# Substitutions in a nanobody against a bacterial SRPBCC family protein

The target is a bacterial SRPBCC family protein: MLTKQPIAKKLNVSADVVWKVVRNIGRLDVWFPIIETCRVEGEGAGALRYMTVAGGGEIRDTIEEIDDVTMRLTYLRPLSPFPVTYYKGTVEVFKSYDGLAIVVWTIDFESEPEDAASVAELVRSAISDGIDGMERDLRGA

The starting nanobody, numbered sequentially along its chain, is: QLQLVESGGGLVQAGGSMRLSCAASRNVLILTIGWHRQAPGKQRELVAKIFSHSAKYADSVKGRFTISRDNTKNTVYLQMNSLKVEDTAVYYCAAEVDTFGRFYWGQGTQVTVSS

Here is the predicted structure of the unmutated complex.
């Protein structure tokens, strides 16, 4: 079953500043609450990101695209503790009319039908907290 | 690092009930936690697992065993009812680290079902 779970938030931080954080793929452990460790091999598209999460789960991402013109980053997650067979993240930063950021973070995943609602809820909660954590870090919490 | 501690095993008469507990040292809400068992001379097999609210069971235990979790105590339970002699095994709590079958394992607890 293919599921799309978008999360959108407006931040009280400029879009350009938010994009600099989003494109810096190796610092999620600084601002994303459930990420405990984060390291990266390589740069840009094709980079591998290795993370641990609260509770000891492990995540491996492949960065697919970083587009500075459209402020869009995509990644695949071939290894995670989630009961999914496919997982793609898309992070987009938009400028609001006032120059502040709108972050749209979309997860596309494939799972058994009975797992879809649980994965979507977990993803929504974690990313919502993640975007809030990004804003707190940028504003000096 | 995650630590898992099982409790609740022992000797029980066939037809009886027993509840196993698995206490996690950290919050495991985002992980799949399961019970596996290994009878003498057999491979370790999955008994039940839970991710969030989704529980899955081996066919041999469906309707008799219930897995549940108490997130306020970071604890996962296996309620075993209508026990049979063939349920005799060492029962292990496991946390799935990733989708390729890597696990953190507890030390195991013996369950012995006598006729």
């Amino acid at each position: 079953m293919l599921t799309k779970q978008p999360i959108a938030k407006k931040l009280n931080v400029s879009a350009d500043v938010v994009w600099k954080v989003v494109r810096n793929i190796g610092r999620l452990d600084v601002w994303f609450p459930i990420i405990e460790t984060c390291r990266v091999e390589g740069e840009g598209a094709g980079a591998l990101r290795y993370m641990t999460v609260a509770g000891g789960g492990e995540i491996r991402d492949t960065i697919e695209e970083i587009d500075d013109v459209t402020m869009r980053l995509t990644y695949l997650r071939p290894l995670s503790p989630f009961p999914v067979t496919y997982y793609k993240g898309t992070v987009e930063v938009f400028k609001s009319y006032d120059g502040l950021a709108i972050v749209v973070w979309t997860i596309d995943f494939e799972s058994e039908p009975e797992d879809a609602a649980s994965v979507a809820e977990l993803v929504r909660s974690a990313i919502s907290d993640g975007i809030d954590g990004m804003e707190r870090d940028l504003r000096g919490a | 690092q995650l630590q898992l501690v099982e409790s609740g095993g022992g000797l029980v008469q066939a037809g009886g009930s027993m509840r196993l507990s698995c206490a996690a040292s950290r919050n495991v809400l985002i992980l799949t936690i399961g019970w596996h068992r290994q009878a003498p001379g057999k491979q370790r097999e999955l008994v039940a697992k839970i991710f969030s609210h989704s529980a899955k069971y081996a066919d041999s235990v469906k309707g008799r065993f219930t897995i549940s979790r108490d997130n306020t105590k970071n604890t996962v339970y296996l309620q075993m009812n209508s026990l049979k002699v063939e349920d005799t095994a060492v029962y292990y709590c496991a946390a799935e680290v990733d989708t390729f079958g890597r696990f953190y394992w507890g030390q195991g607890t013996q369950v012995t079902v006598s006729s």

All structures and binding effects here come from computation rather than measurement.

## Serine 52 to valine and lysine 56 to asparagine

In the binder's CDR2, Ser52 grazes target Ser118, while Lys56 forms salt bridges with target Glu114 and Asp115. Our model suggests that changing them to valine and asparagine leaves recognition about the same, so the starting design remains the parent sequence.

Val52 rests against Ser118 and the salt bridges disappear. New hydrogen bonds may compensate, from binder His53 to target Glu121 and from binder Ser54 to Ser118 and the Glu114 backbone.

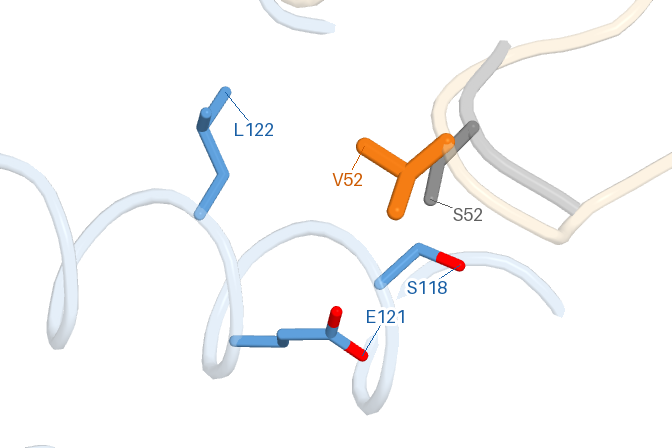
Serine 52 to valine, with the old side chain gray, the new one orange, and target Ser118, Glu121 and Leu122 blue. Only one of the repeated predictions is pictured each time, with dashes for its possible hydrogen bonds; the discussion ignores those that don't recur across predictions.

## Isoleucine 30 to phenylalanine

Ile30 in CDR1 lies against target Val53. Phenylalanine here is predicted to benefit binding, and it is carried forward.

The ring trades Val53 for target Ile34, Phe82, Leu122 and Ala126. It probably fills a hydrophobic patch that isoleucine cannot span.

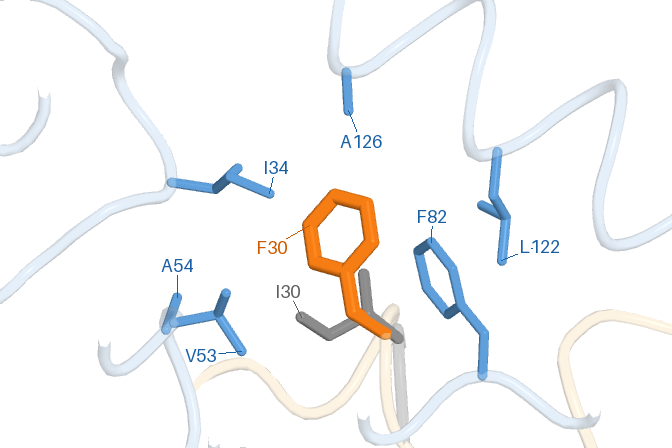
Isoleucine 30 to phenylalanine, among target Ile34, Val53, Phe82, Leu122 and Ala126.

## Arginine 26 to lysine

Arg26 in CDR1 forms a salt bridge with target Glu36. Between the parent sequence and the lysine variant, neither is the clearly better predicted binder, so arginine stays.

Lys26 loses the bridge and only brushes target Gly55, suggesting that this charge pair contributes little.

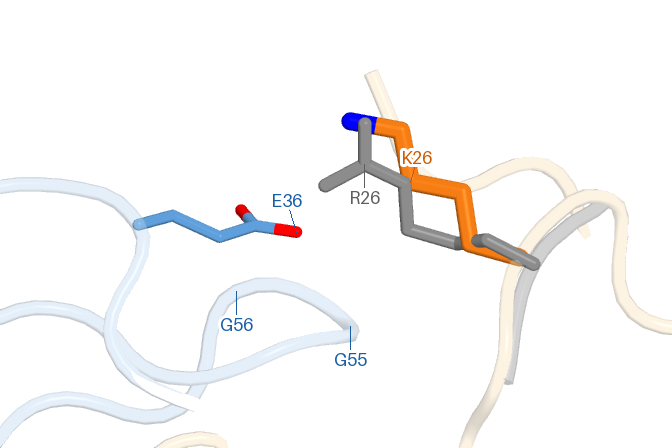
Arginine 26 to lysine, near target Glu36, Gly55 and Gly56.

## Serine 52 to phenylalanine and serine 54 to histidine

Binder Ser52 now contacts target Leu122, and binder Ser54 hydrogen-bonds to target Asp115 and the Glu114 backbone. Introducing phenylalanine and histidine together is computed to be highly unfavorable for binding.

The variant cannot be placed reliably on the target. Two rings may crowd CDR2, but their effects cannot be separated.

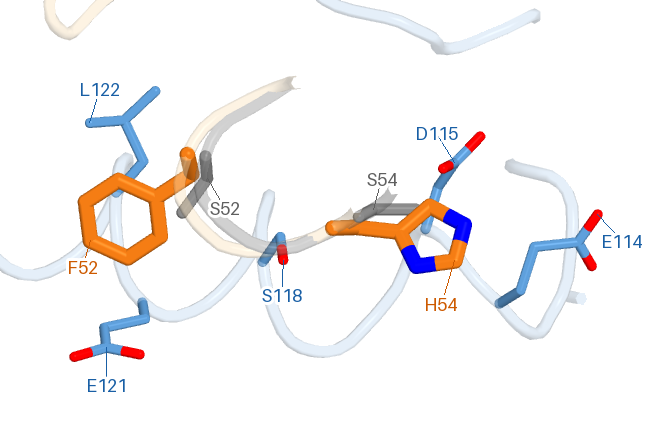
Serine 52 to phenylalanine and serine 54 to histidine, with target Glu114, Asp115 and Leu122.

## Serine 54 to tyrosine

Binder Ser54, the hydrogen-bonding partner of target Glu114 and Asp115, now changes alone. Our model suggests that tyrosine severely hinders recognition.

Tyr54 leans on Glu114 but makes neither hydrogen bond. A small polar side chain seems to suit this acidic stretch of helix better than a bulky ring.

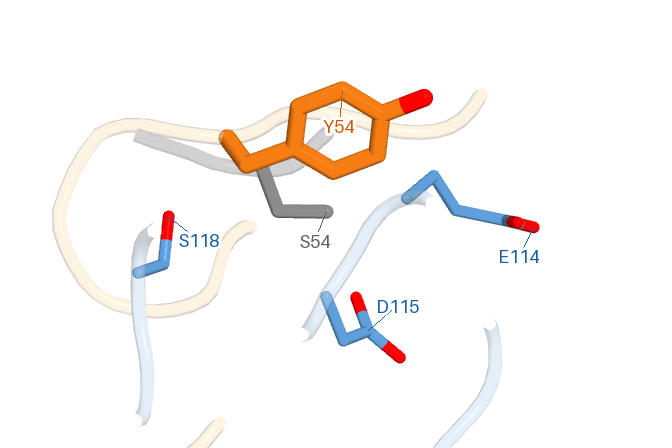
Serine 54 to tyrosine, beside target Glu114, Asp115 and Ser118.

## Threonine 99 to asparagine and phenylalanine 100 to arginine

In CDR3, Thr99 pairs backbone to backbone with target Ser80, and Phe100 rests on target Leu79. Asparagine and arginine at these positions are predicted to be highly beneficial for binding, and both enter the parent sequence.

Asn99 keeps the pairing, packs against Ser80 and adds hydrogen bonds to the target backbone at Ser80 and Val84. Arg100 still covers Leu79 and bonds to the backbone of target Pro78, although binder Phe30 loses target Ala126. Satisfying this loop's backbone polar groups probably explains the gain, which belongs to the pair.

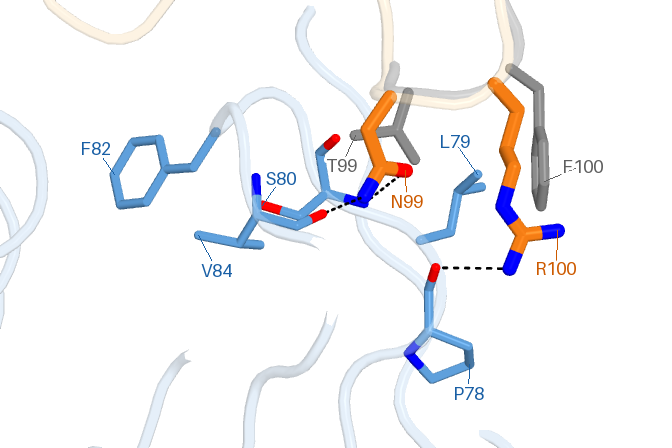
Threonine 99 to asparagine and phenylalanine 100 to arginine, along target Pro78, Leu79, Ser80 and Val84.

## Asparagine 27 to glutamine and serine 52 to arginine

Asn27 in CDR1 shares a backbone hydrogen bond with target Gly55, and binder Ser52 touches target Ser118 and Leu122. The variant with glutamine and arginine is expected to bind about as well as the parent sequence, which is retained.

Arg52 keeps serine's contacts and adds a salt bridge to target Glu121, while the binder's His53 backbone bonds to Ser118. Losses may cancel these gains: Gln27 gives up the Gly55 bond, and binder Leu29 and Asn99 stop packing against target Leu122 and Ser80, respectively.

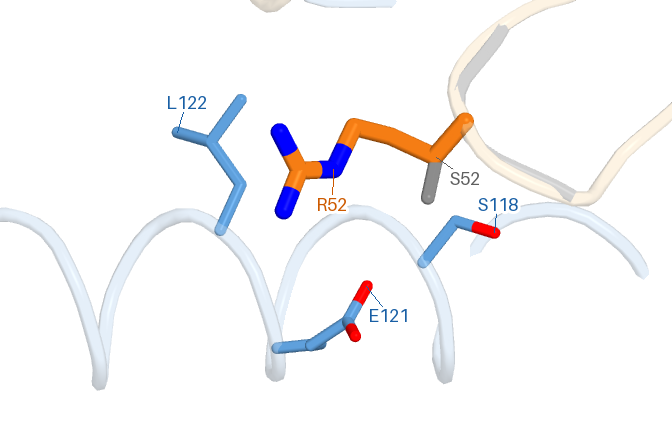
Serine 52 to arginine, with target Ser118, Glu121 and Leu122.

## Valine 97 to alanine

Val97 in CDR3 lies against target Glu58, and their backbones share a hydrogen bond. Alanine is computed to be neutral for binding and is not adopted.

Ala97 loses the packing but keeps the bond, so valine's side-chain contact appears dispensable.

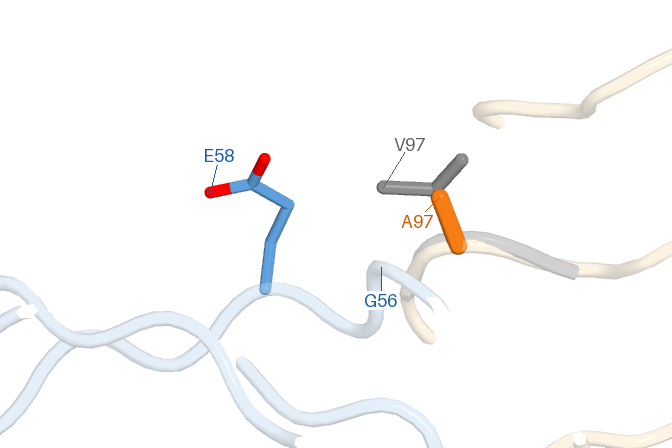
Valine 97 to alanine, beside target Gly56 and Glu58.

## Phenylalanine 51 to tyrosine

Phe51 in CDR2 nestles among target Phe82, Pro83, Ser118, Val119 and Leu122. Our model suggests that tyrosine greatly impairs recognition.

Tyr51 keeps all of these except Phe82, and binder Asn99 loses its packing on target Ser80. These modest changes hardly explain the penalty, which may come from burying a hydroxyl in a largely nonpolar pocket.

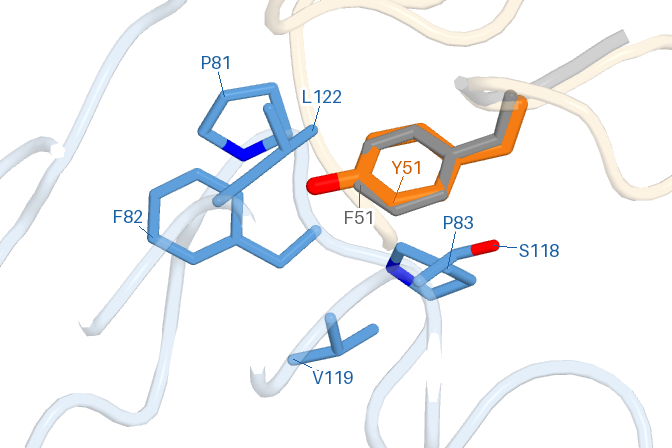
Phenylalanine 51 to tyrosine, among target Phe82, Pro83, Ser118, Val119 and Leu122.

## Asparagine 99 to tyrosine

Binder Asn99 hydrogen-bonds to the target backbone at Ser80 and Val84. Tyrosine here is predicted to be detrimental to binding.

Tyr99 retains the backbone pairing and reaches target Phe82 and Pro83, but the side-chain hydrogen bonds vanish. Binder Arg100 also loses target Pro78 and Leu79, and binder Tyr104 loses target Gly56, suggesting that the ring unsettles CDR3.

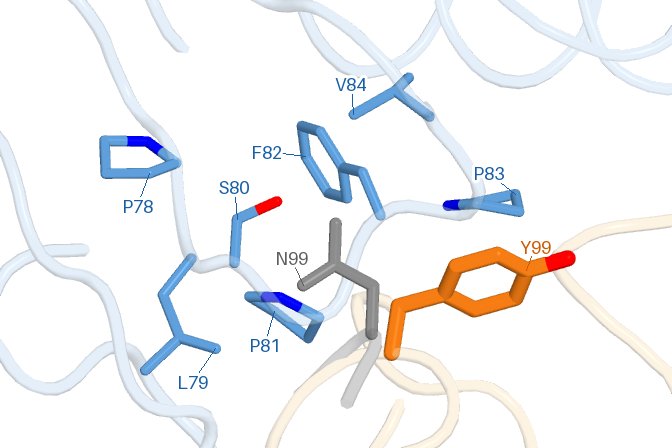
Asparagine 99 to tyrosine, along the target loop from Pro78 to Val84.

## Phenylalanine 51 to valine

Valine now replaces binder Phe51, which spans the target's Phe82 loop and Leu122 helix. Of the two sequences, the parent is by far the better predicted binder.

Val51 reaches only target Ser118. Binder Phe30 regains target Ala126, but binder Ser54 loses its bond to target Asp115, and binder Asn99 its packing on target Ser80. Valine is probably too small for the pocket.

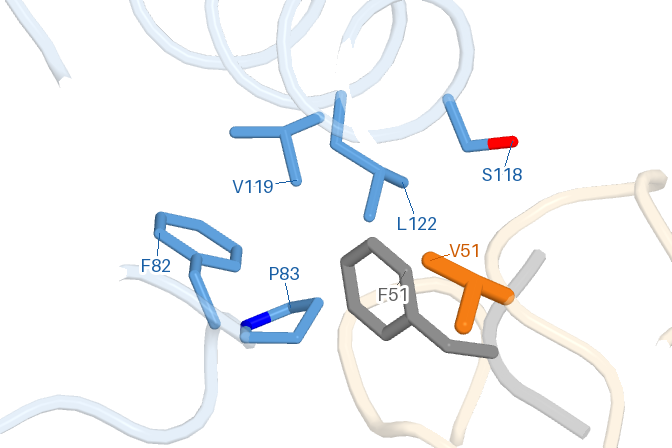
Phenylalanine 51 to valine, with target Phe82, Pro83, Ser118, Val119 and Leu122.

## Threonine 32 to tyrosine and aspartate 98 to tryptophan

Thr32 in CDR1 just grazes target Pro81. Asp98 in CDR3 touches target Leu79 and sits near the like charge of target Glu58. Substituting tyrosine and tryptophan is computed to be strongly unfavorable for binding.

No dependable complex emerges, so contacts cannot explain the result. Bulk at either position may outweigh any relief of charge repulsion.

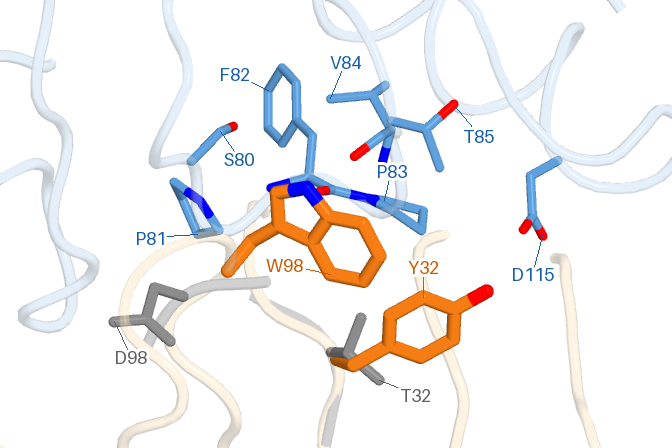
Threonine 32 to tyrosine and aspartate 98 to tryptophan, overlaid on the parent's pose near target Ser80 through Thr85 and Asp115.

## Serine 52 to glycine

Binder Ser52 sits against target Ser118 and Leu122. Our model suggests that glycine enhances recognition, and this variant becomes the parent sequence.

Gly52 scarcely meets Ser118, but neighboring His53 now hydrogen-bonds both to target Glu121 and, through its backbone, to Ser118. Binder Phe30 also recovers target Ala126. Glycine's flexibility probably lets CDR2 settle against the helix.

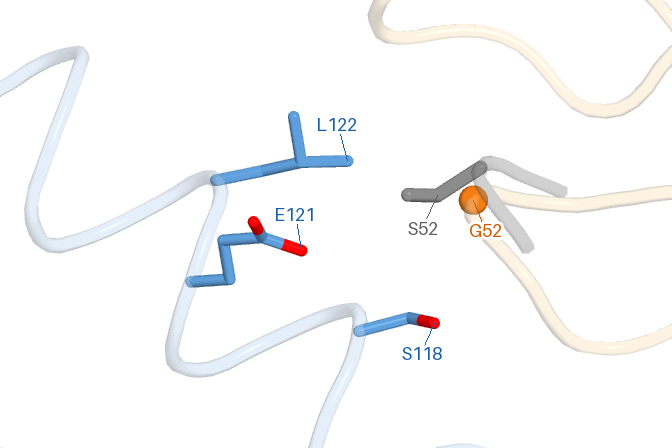
Serine 52 to glycine, beside target Ser118, Glu121 and Leu122.

## Phenylalanine 30 to isoleucine

Binder Phe30 contacts target Ile34, Phe82, Leu122 and Ala126. Restoring isoleucine is predicted to weaken binding.

Ile30 reaches only target Val53 and Phe82, and binder Asn99 loses its packing on target Ser80. The ring's broader coverage apparently still matters in this background.

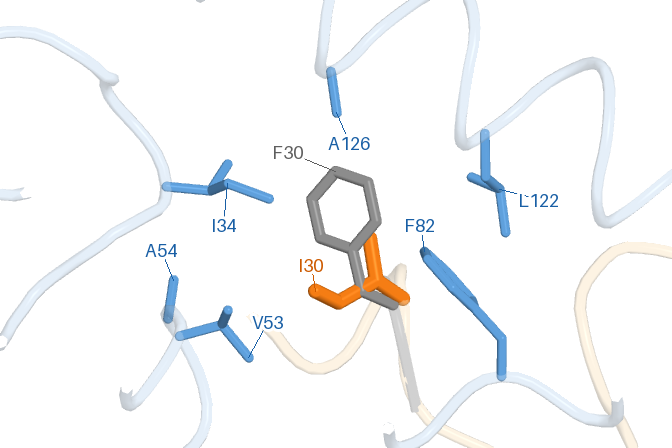
Phenylalanine 30 to isoleucine, among target Ile34, Val53, Phe82, Leu122 and Ala126.

## Threonine 32 to lysine

Binder Thr32 makes only glancing contact with target Pro81. Set against the lysine variant, the parent sequence is expected to bind much better.

Lys32 touches target Pro83 and forms salt bridges with target Glu114 and Asp115, while binder Arg26 and Phe51 also gain contacts. However, binder Asn27 and Leu31 lose target Gly55, and binder Phe30 loses target Ala126. Accommodating lysine may displace CDR1 at a cost the bridges cannot repay.

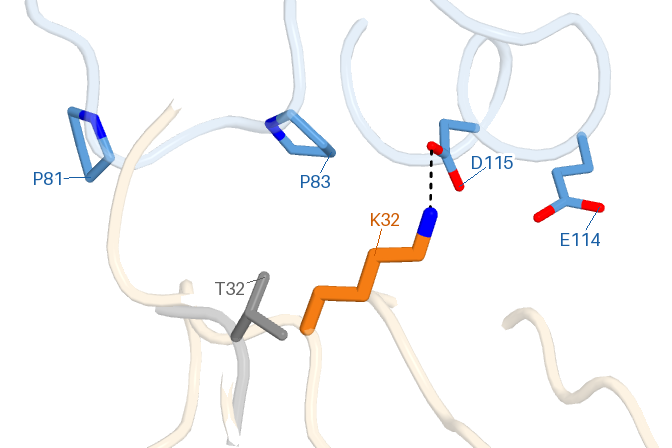
Threonine 32 to lysine, with target Pro81, Pro83, Glu114 and Asp115.

## Asparagine 27 to glutamate and leucine 31 to aspartate

Binder Asn27 pairs with the backbone of target Gly55, and binder Leu31 lies against Gly55 and target Pro81. Changing them to glutamate and aspartate is computed to be very unfavorable for binding.

The model finds no convincing bound arrangement. Burying a carboxylate in leucine's place, or adding negative charge near an acidic surface, could be responsible, but neither substitution is tested alone.

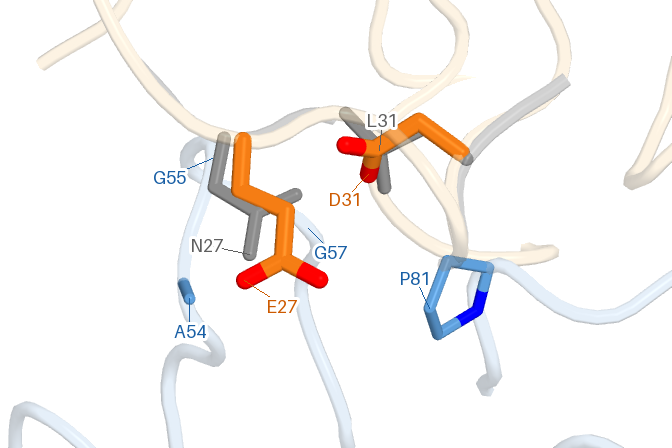
Asparagine 27 to glutamate and leucine 31 to aspartate, overlaid on the parent's pose near target Ala54, Gly55, Gly57 and Pro81.

## Arginine 26 to alanine and valine 97 to glutamate

Binder Arg26 forms its salt bridge with target Glu36, and binder Val97 lies along target Glu58. Our model suggests that alanine and glutamate here sharply hinder recognition.

Ala26 loses the bridge, while Glu97 keeps valine's contacts but brings a like charge beside Glu58. Binder Asn27 and Leu31 lose target Gly55, and binder Asn99 its packing on target Ser80. Since the bridge seemed dispensable earlier, repulsion is a plausible cause, though it is not isolated.

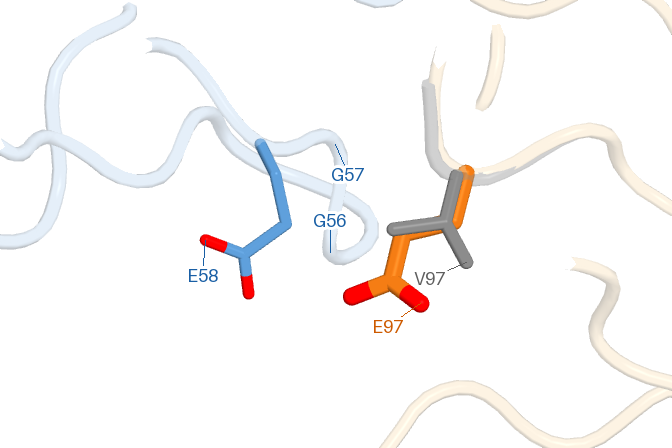
Valine 97 to glutamate, beside target Gly56, Gly57 and Glu58.

## Phenylalanine 30 to valine and valine 97 to asparagine

Binder Phe30 occupies the hydrophobic patch around target Phe82, and binder Val97 pairs with target Glu58. Valine and asparagine in their places are predicted to be highly detrimental to binding.

Asn97 preserves the Glu58 contacts, but Val30 touches only target Val53 and Leu122. Binder Asn27, Leu29 and His53 also lose contacts. Removing the ring probably contributes, as with isoleucine, although asparagine may share the cost.

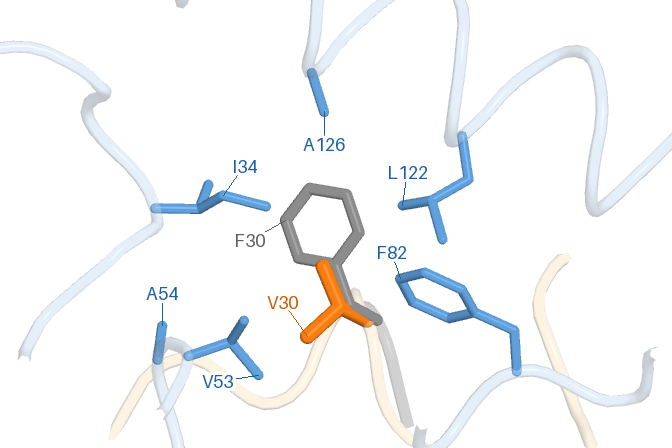
Phenylalanine 30 to valine, among target Ile34, Val53, Phe82, Leu122 and Ala126.

## The resulting design and what the target wants

The best design carries isoleucine 30 to phenylalanine, serine 52 to glycine, threonine 99 to asparagine and phenylalanine 100 to arginine. Its interface is modelled with confidence, and it is predicted to bind far better than the starting nanobody.

Its sequence is: QLQLVESGGGLVQAGGSMRLSCAASRNVLFLTIGWHRQAPGKQRELVAKIFGHSAKYADSVKGRFTISRDNTKNTVYLQMNSLKVEDTAVYYCAAEVDNRGRFYWGQGTQVTVSS

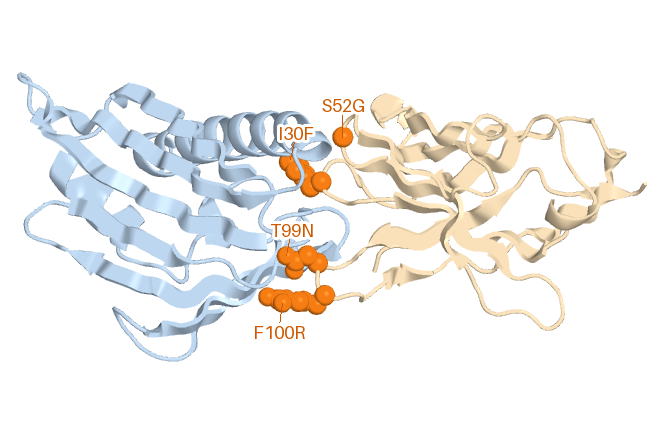
The final complex, with the target pale blue, the binder pale orange and the substituted side chains as orange spheres.

The predictions favor phenylalanines at binder positions 30 and 51, covering the hydrophobic surface around target Phe82 and Leu122. In CDR3 they favor Asn99 with Arg100, whose side chains hydrogen-bond to the target backbone between Pro78 and Val84. In CDR2 they favor a flexible Gly52 and a small, polar Ser54 against the target helix.

They disfavor smaller aliphatic residues at binder positions 30 and 51, tyrosine at 51, 54 or 99, and lysine at 32. Acidic residues at 27, 31 and 97 also look risky, though that evidence comes only from paired substitutions. Overall, predicted binding follows hydrophobic fit and hydrogen bonding more closely than the gain or loss of salt bridges.